Point mutations in a minibinder against a Vibrio NADAR domain-containing protein

The target, a NADAR domain-containing protein from Vibrio, is modelled with this sequence: MRITNKYVFFFSERDAFSQWYPSPFVVKGLTFKTAEHYMMYAKASLFNDSKTAELILQCPTPREAKALGRKVSPFDPVLWDQKSTSYVRQASLAKFRQNPDLLSILLENSNKEFVEASPYDKIWGVGLSESDKRIDNPVNWVGKNLLGRVLTHVARELATEMS

The starting design is a 93-residue minibinder: MRPFSSEEKFFRLALYFFDQYAKALGKGSPAERKLQGANYAAFVKKHRKRLEKAGVKLDGSPEEPIRHFAKLAAKNPRLRKNGRKLLRRLRAQ

Modelled complex:
Amino acid sequence: MRITNKYVFFFSERDAFSQWYPSPFVVKGLTFKTAEHYMMYAKASLFNDSKTAELILQCPTPREAKALGRKVSPFDPVLWDQKSTSYVRQASLAKFRQNPDLLSILLENSNKEFVEASPYDKIWGVGLSESDKRIDNPVNWVGKNLLGRVLTHVARELATEMS
Amino acid sequence: MRPFSSEEKFFRLALYFFDQYAKALGKGSPAERKLQGANYAAFVKKHRKRLEKAGVKLDGSPEEPIRHFAKLAAKNPRLRKNGRKLLRRLRAQ
Repeated sequence: MRITNKYVFFFSERDAFSQWYPSPFVVKGLTFKTAEHYMMYAKASLFNDSKTAELILQCPTPREAKALGRKVSPFDPVLWDQKSTSYVRQASLAKFRQNPDLLSILLENSNKEFVEASPYDKIWGVGLSESDKRIDNPVNWVGKNLLGRVLTHVARELATEMS
Repeated sequence: MRPFSSEEKFFRLALYFFDQYAKALGKGSPAERKLQGANYAAFVKKHRKRLEKAGVKLDGSPEEPIRHFAKLAAKNPRLRKNGRKLLRRLRAQ
């Protein structure tokens, strides 16, 4: 994770802003171990795959949750794309509201832009690694940074809530 | 309005999490009460000296320290709104 005056670059599962970072939170009486668990549970629920949804709640790691999410059936990628950003927002709000140390770090950077420095993901990340010199200039980003954009908005929303 | 000091930021964060625990104790699910109870215990353990230096009495059931903290916050003009909100939540239970 690298923090500048303008940006928070993150990627590793060890970074507080990763969907895989250990961050237990409760939504509607259910406990999710990470934001990834929530996302995959929401995916399974959206497509009425209740067996997979139950397995996701019980699995110990975000890696397993993601693997289970790939098995969700039936699956409509158009509907998923329409909903997935709202599920990331829901997960992020619950994660940071319910984890004091994580909320503190998020609020310290609420005036900055969050950037998922993934060289592999051009939807959720910017398509550049944290070590790539070009990442500091947004004209070089080749991904949509949807996760970074959601986190940027969540940070500002929670900073206002704390007012 | 001037930026919040480090101490004011700490109190605002503490008020936020104490309010979440008070809410969970009143109307929370079993999972919410368990998580917020653990958060409270961890926060008090981590910040005990800072809370005690600020005058908070941390003995007894969590409602007592939370009420005492809310009363201290209500005396500070910059924290008063959130301190009074927490006191109202505690009385409603």

The site centres on target residues R97 to S104, flanked by E161 and M162 on a helix and by P24 to V26, which run into a strand. The binder's first helix presents R12, L13, Y16, F17 and Q20, and its second presents A31, E32, L35, N39 and K46. All structures and effects on binding are computed, not measured. Each variant carries one binder mutation and is compared with the reference, the best design up to that point.

The first variant changes Q to E at position 20, where the glutamine hydrogen bonds to the backbone of target R97. Computationally, it binds far less favorably than the starting design, which remains the reference. E20 only grazes R97, and binder Y16 no longer rests against target E161. A likely reason is that glutamate cannot donate a hydrogen bond to a backbone carbonyl, as the amide can.

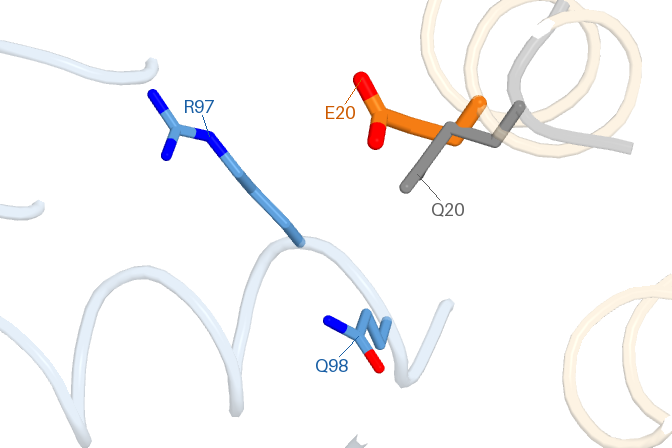
Q to E at position 20, with the old side chain in gray, the new one in orange and target R97 and Q98 in blue. Only one of the repeated predictions is pictured each time, with dashes for its possible hydrogen bonds; the description keeps to bonds found in a majority of the models.

The next mutation is F to Y at position 17, whose ring lies against target R97, Q98, N99, P100 and L103. Binding would probably be about the same, and the reference is unchanged. The binder shifts, leaving Y17 touching only P100, while binder Y16 loses its hydrogen bond to target E161 but reaches P100, S104 and L107. These gains may offset the losses.

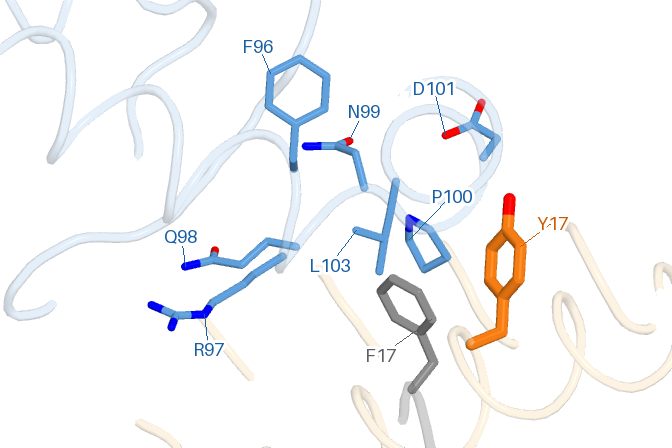
F to Y at position 17, with target F96 to D101 and L103.

V to I at position 44 alters a second-helix residue that has no persistent contact with the target. Modelled in the complex, this variant is seemingly a stronger binder, and it becomes the reference. I44 makes no lasting contact either, so the interface does not explain the gain. Isoleucine may suit the helix or the binder's internal packing better.

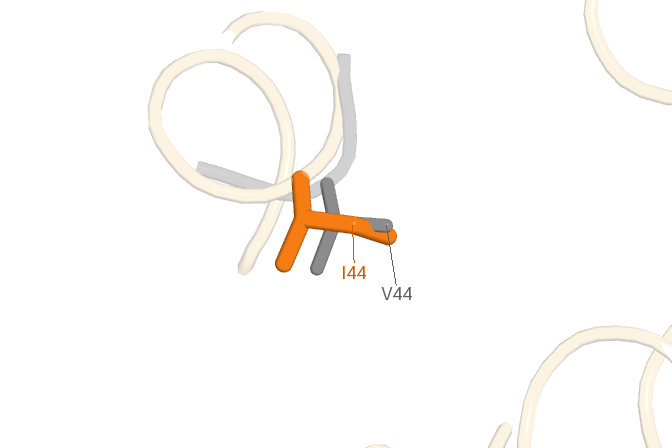
V to I at position 44, with no target residue near enough to be drawn.

F to E at position 17 puts a carboxylate in place of the ring that covers target R97 to P100 and L103. The prediction is a large impairment, and F17 stays. The binder adopts a different pose, in which E17 forms a salt bridge with target R14, outside the original site. This suggests that the surface around P100 accommodates a buried negative charge poorly.

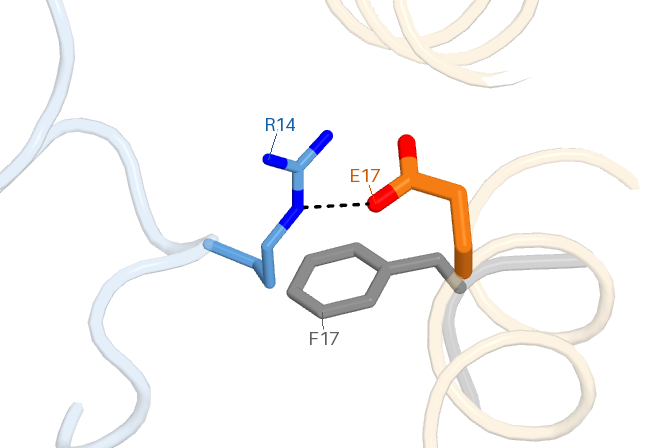
F to E at position 17, with target R14 and the old binder superimposed on the new pose.

In the reference, binder L13 leans on target L103. Introducing L to Q at position 13 gives a steep decline in predicted binding, and the mutation is dropped. Q13 hydrogen bonds to target S104, but binder R12 loses its packing against target M162, and binder F17 parts from target R97 and Q98. The polar bond apparently cannot replace hydrophobic contact between the leucines.

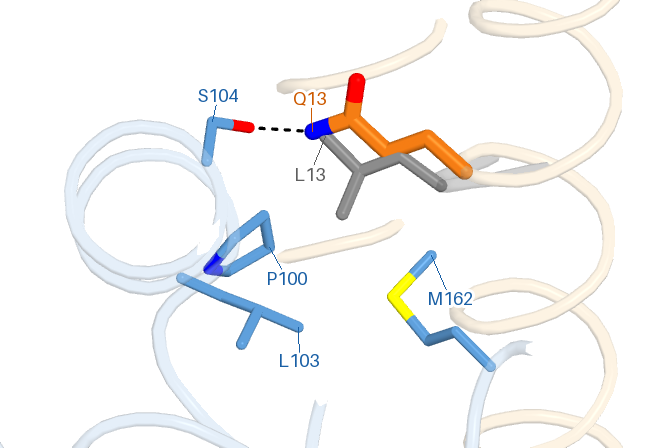
L to Q at position 13, with target P100, L103, S104 and M162.

N to V at position 39 replaces an amide that hydrogen bonds to the backbone of target Q98 and touches P100. All told, the variant is predicted to bind more weakly, so N39 is retained. V39 rests against Q98 without the hydrogen bond. Binder F43 gains contact with target P100, but binder R12 releases target M162. Losing the backbone bond plausibly loosens the binder's placement.

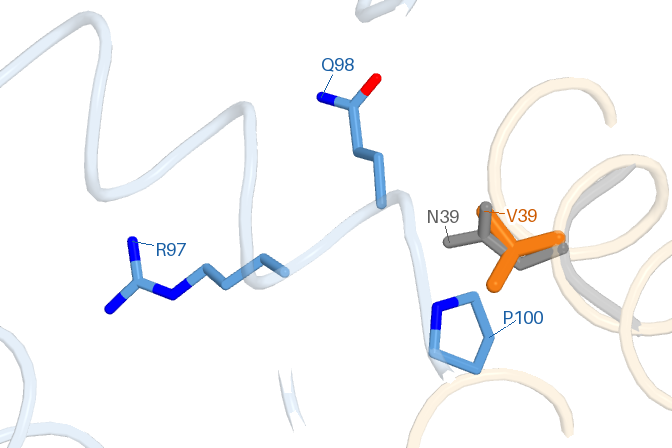
N to V at position 39, with target R97, Q98 and P100 and the old binder overlaid on the new pose.

F to N at position 17 exchanges the ring spanning target R97 to P100 and L103 for a small, neutral amide. In the computation, this variant binds comparably to the reference and is not adopted. N17 touches only P100. The ring's wider contacts therefore seem dispensable, and the glutamate result more likely reflects charge than polarity alone.

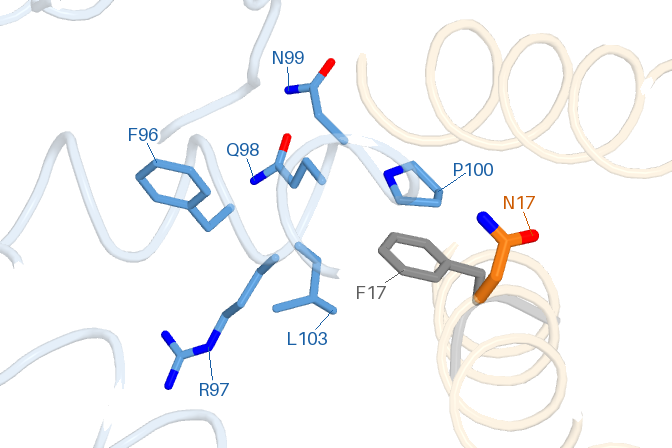
F to N at position 17, with target F96 to P100 and L103.

Binder L35 sits against target P24, F25, V26 and Q98. With L to Y at position 35, binding would probably be severely compromised, and the leucine stays. The variant cannot be placed reliably on the target, so its contacts are unknown. Tyrosine may be too long and rigid for the space between the strand and Q98.

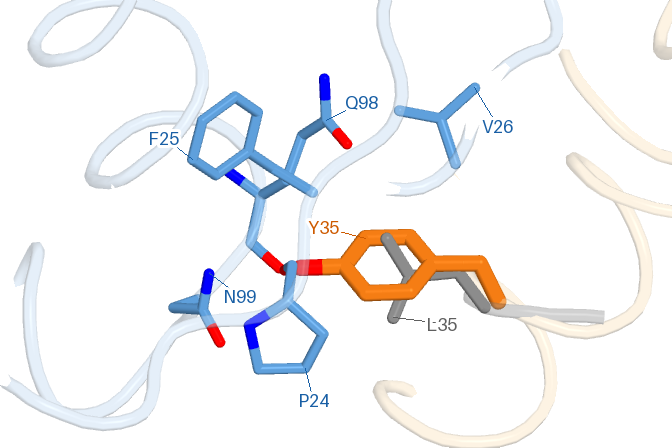
L to Y at position 35, overlaid on the earlier design's pose, with target P24, F25, V26, Q98 and N99.

L to S at position 13 shortens the side chain that meets target L103 and makes it polar. The modelled variant appears to be a much weaker binder and is set aside. S13 only brushes target M162, the pose shifts, and binder F17 loses target R97, Q98 and N99. As with glutamine, removing hydrophobic contact here seems to unseat the next turn of the helix.

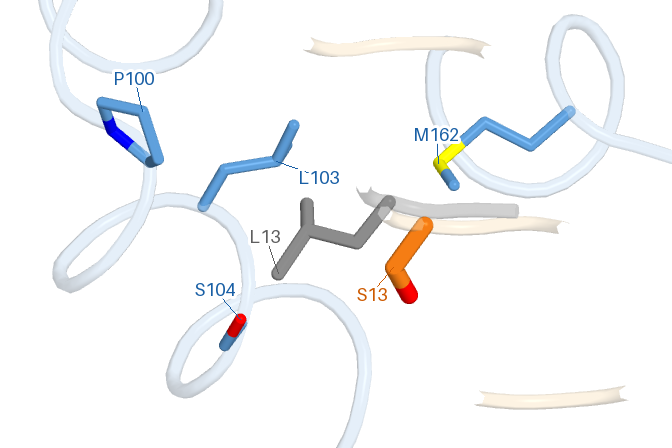
L to S at position 13, with target P100, L103, S104 and M162.

A to L at position 31 enlarges a second-helix residue whose methyl group touches target V26. A large impairment is the probable result, and the reference stands. No dependable binding arrangement emerges. The helix may approach the strand too closely here to admit a leucine.

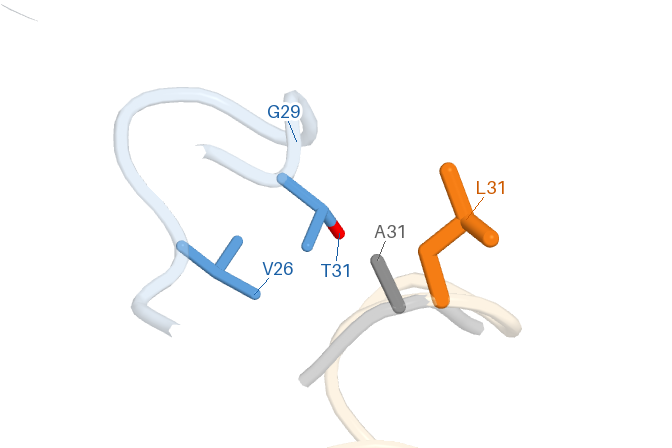
A to L at position 31, with target V26, G29 and T31.

Binder Y16 contacts target R97, L103, E161 and M162, and hydrogen bonds to E161. Introducing Y to L at position 16 improves predicted binding, and this variant, which also carries I44, becomes the reference. The pose shifts, with L16 settling on target L103 and S104. Binder F17 reaches target D101 and binder Q20 lies against target R97 and P100, although binder R12 and L13 lose their respective contacts with target M162 and L103. The smaller aliphatic side chain may let the first helix seat more favorably.

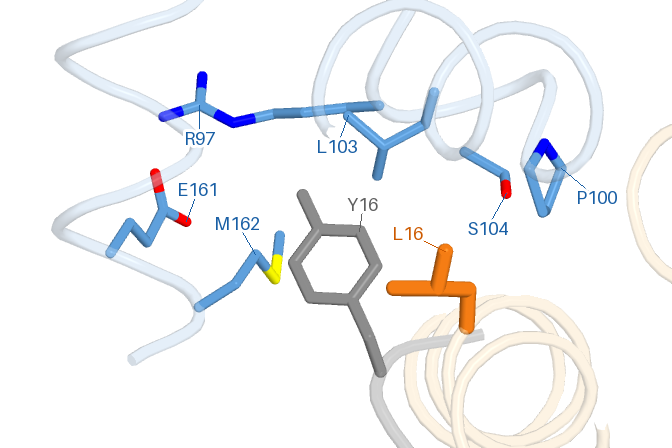
Y to L at position 16, with target R97, P100, L103, S104, E161 and M162.

N to T at position 39 substitutes a hydroxyl-bearing side chain for the amide bonded to the backbone of target Q98. Overall, the variant is expected to bind far more weakly and is discarded. Its position on the target is uncertain. Threonine, like valine, branches at the beta carbon and may lack the reach for this bond, so polarity alone seems insufficient.

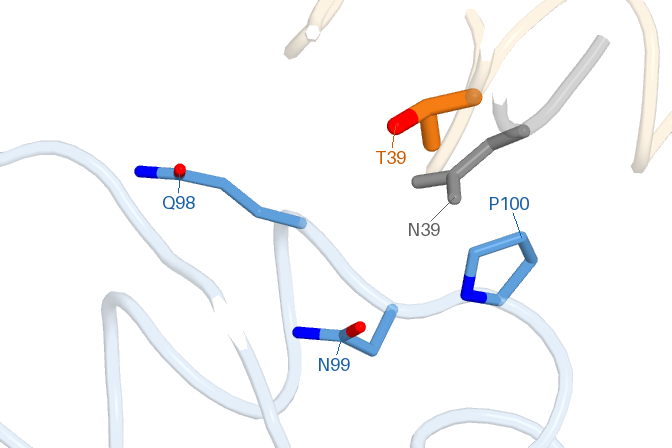
N to T at position 39, with target Q98, N99 and P100.

In the current reference, binder Q36 also hydrogen bonds to the backbone of target Q98. Computationally, the binder carrying Q to M at position 36 compares favorably, and it becomes the reference, retaining L16 and I44. M36 lies against Q98, while binder R12 regains target M162 and bonds to the backbones of A159 and M162. Some contacts lapse, including the bond from binder Q20 to target R97. Methionine's flexible, nonpolar chain may fit Q98 well enough to outweigh the lost hydrogen bonds.

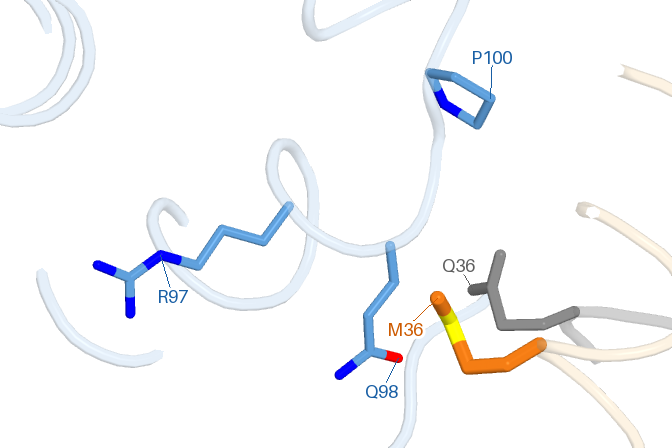
Q to M at position 36, with target R97, Q98 and P100.

N to Q at position 39 lengthens the amide side chain that bonds to the backbone of target Q98. Binding would probably be largely unaffected, and the reference keeps N39. Q39 preserves that bond, adds one to target N99 and touches P100. Set beside valine and threonine, this suggests that an amide reaching the backbone is what matters, with further contacts adding little.

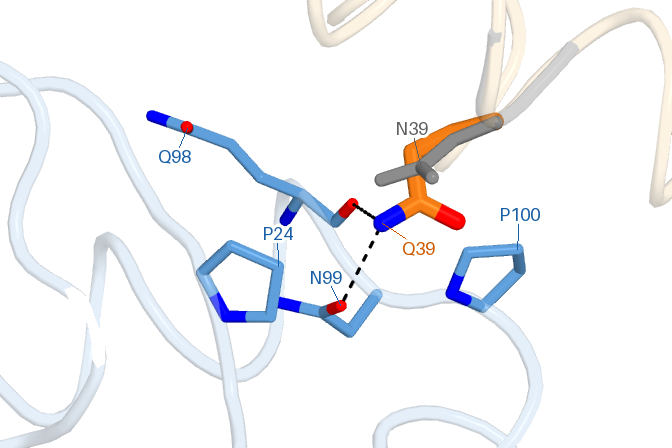
N to Q at position 39, with target P24, Q98, N99 and P100.

M to Q at position 1 changes the binder's N-terminal loop residue, which has no stable contact with the target. In the modelled complex, the variant is seemingly no different as a binder, and it is not carried forward. Q1 is likewise unengaged, consistent with a position outside the interface.

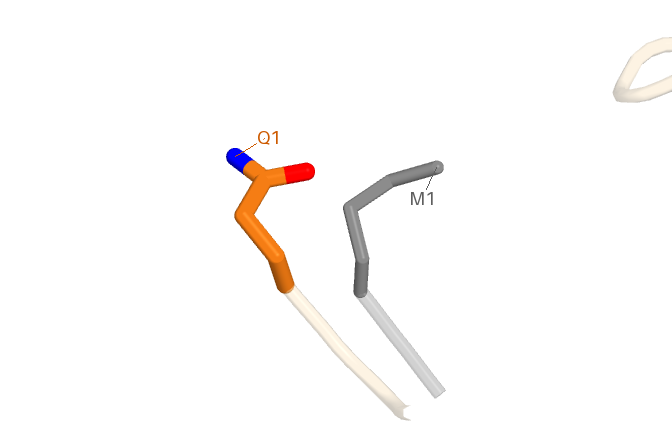
M to Q at position 1, with no target residue close enough to show.

M to N at position 36 places a short amide where methionine lies along target Q98. The predicted effect is a severe impairment, so M36 remains. The model finds no trustworthy placement for this variant. Asparagine is shorter than both methionine and glutamine, and may be unable either to pack against Q98 or to reach its backbone.

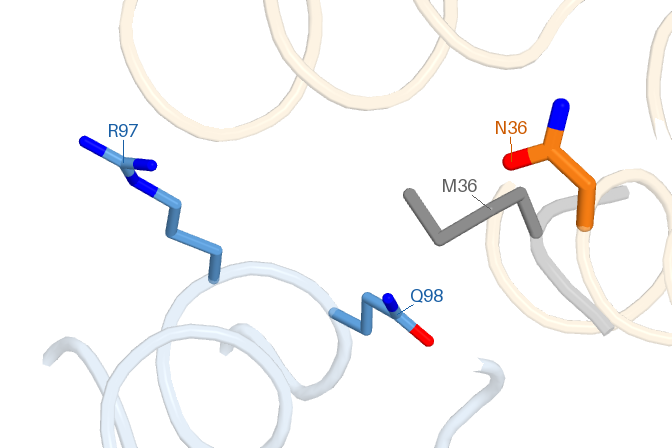
M to N at position 36, superimposed on the earlier design's pose, with target R97 and Q98.

Binder L13 now touches target L103 and S104. Introducing L to V at position 13 produces no clear shift in predicted binding, and the reference is kept. V13 maintains both contacts. Elsewhere, binder K9 forms a salt bridge with target E108, while binder K23 approaches the like-charged target R97. Unlike glutamine and serine, valine preserves a hydrophobic surface, which probably explains the tolerance.

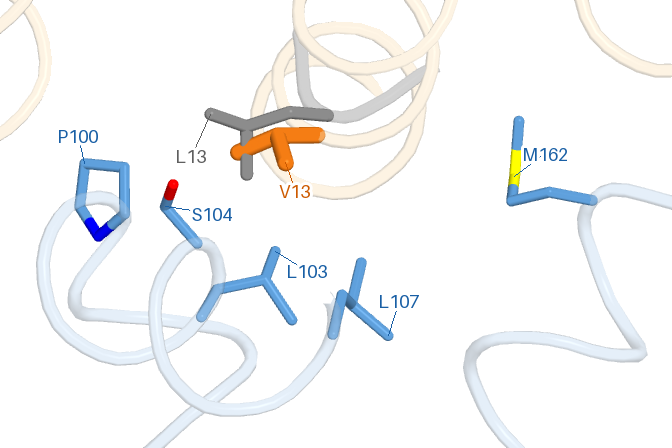
L to V at position 13, with target P100, L103, S104, L107 and M162.

F to V at position 17 replaces a ring that, in this reference, touches only target P100. On balance, the variant is predicted to bind more weakly, and F17 is retained. V17 still meets P100, but binder L13 moves from target L103 and S104 to P100, and binder R12 trades its backbone bond with target A159 for one with S163. Since asparagine is tolerated in an earlier reference, valine's branched shape may matter more than its small size.

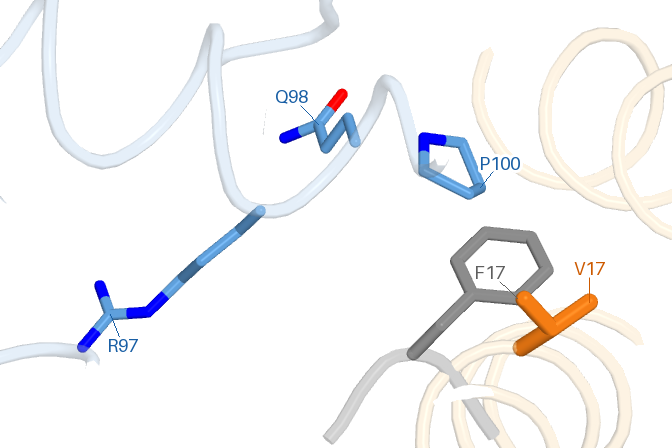
F to V at position 17, with target R97, Q98 and P100.

The best design combines V to I at position 44, Y to L at position 16 and Q to M at position 36. It is predicted to bind far better than the starting design, and its interface is modelled with confidence.

Its sequence is: MRPFSSEEKFFRLALLFFDQYAKALGKGSPAERKLMGANYAAFIKKHRKRLEKAGVKLDGSPEEPIRHFAKLAAKNPRLRKNGRKLLRRLRAQ

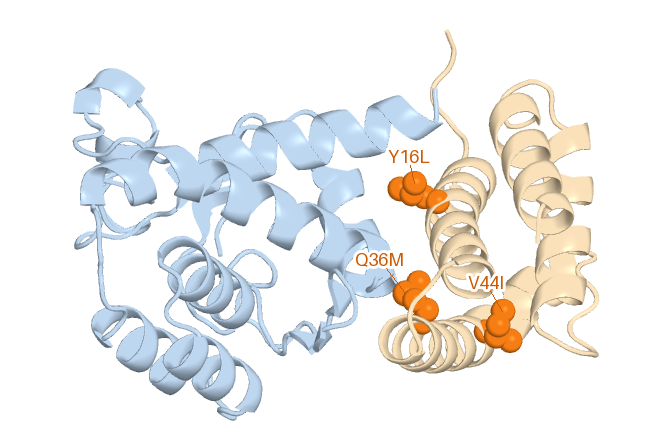
The final complex, with the target in pale blue, the binder in pale orange and the side chains that differ from the start as orange spheres.

The predictions favor a binder that covers the target's nonpolar patches with moderately sized side chains and hydrogen bonds to its exposed backbone. On the binder's first helix, position 13 favors leucine or valine against target L103 and S104. Position 16 favors leucine over tyrosine, and in the final complex it meets target L103, L158 and M162. Position 17 covers target P100 with phenylalanine, though tyrosine and asparagine are tolerated in earlier references. Glutamine is preferred to glutamate at position 20, beside target R97, although its backbone bond is absent from the final design and so may not be the whole reason.

On the second helix, the predictions favor a small residue at position 31 against target V26, leucine at 35 against P24 to V26, methionine at 36 against Q98, and an amide at 39 that reaches the Q98 backbone. Isoleucine at 44 helps without steady target contact. The final interface also pairs binder R12 with target A159 and M162, and binder E32, F43, K46 and N82 with target V26, P100, D101 and M162 respectively, but no variant tests these positions.

The changes to avoid, by these predictions, are polar residues at 13, glutamate at 17 or 20, added bulk at 31 or 35, a short amide at 36, and beta-branched residues at 17 or 39. A new hydrogen bond or salt bridge does not by itself signal better predicted binding, so each mutation is best judged by how both helices sit on the target afterwards.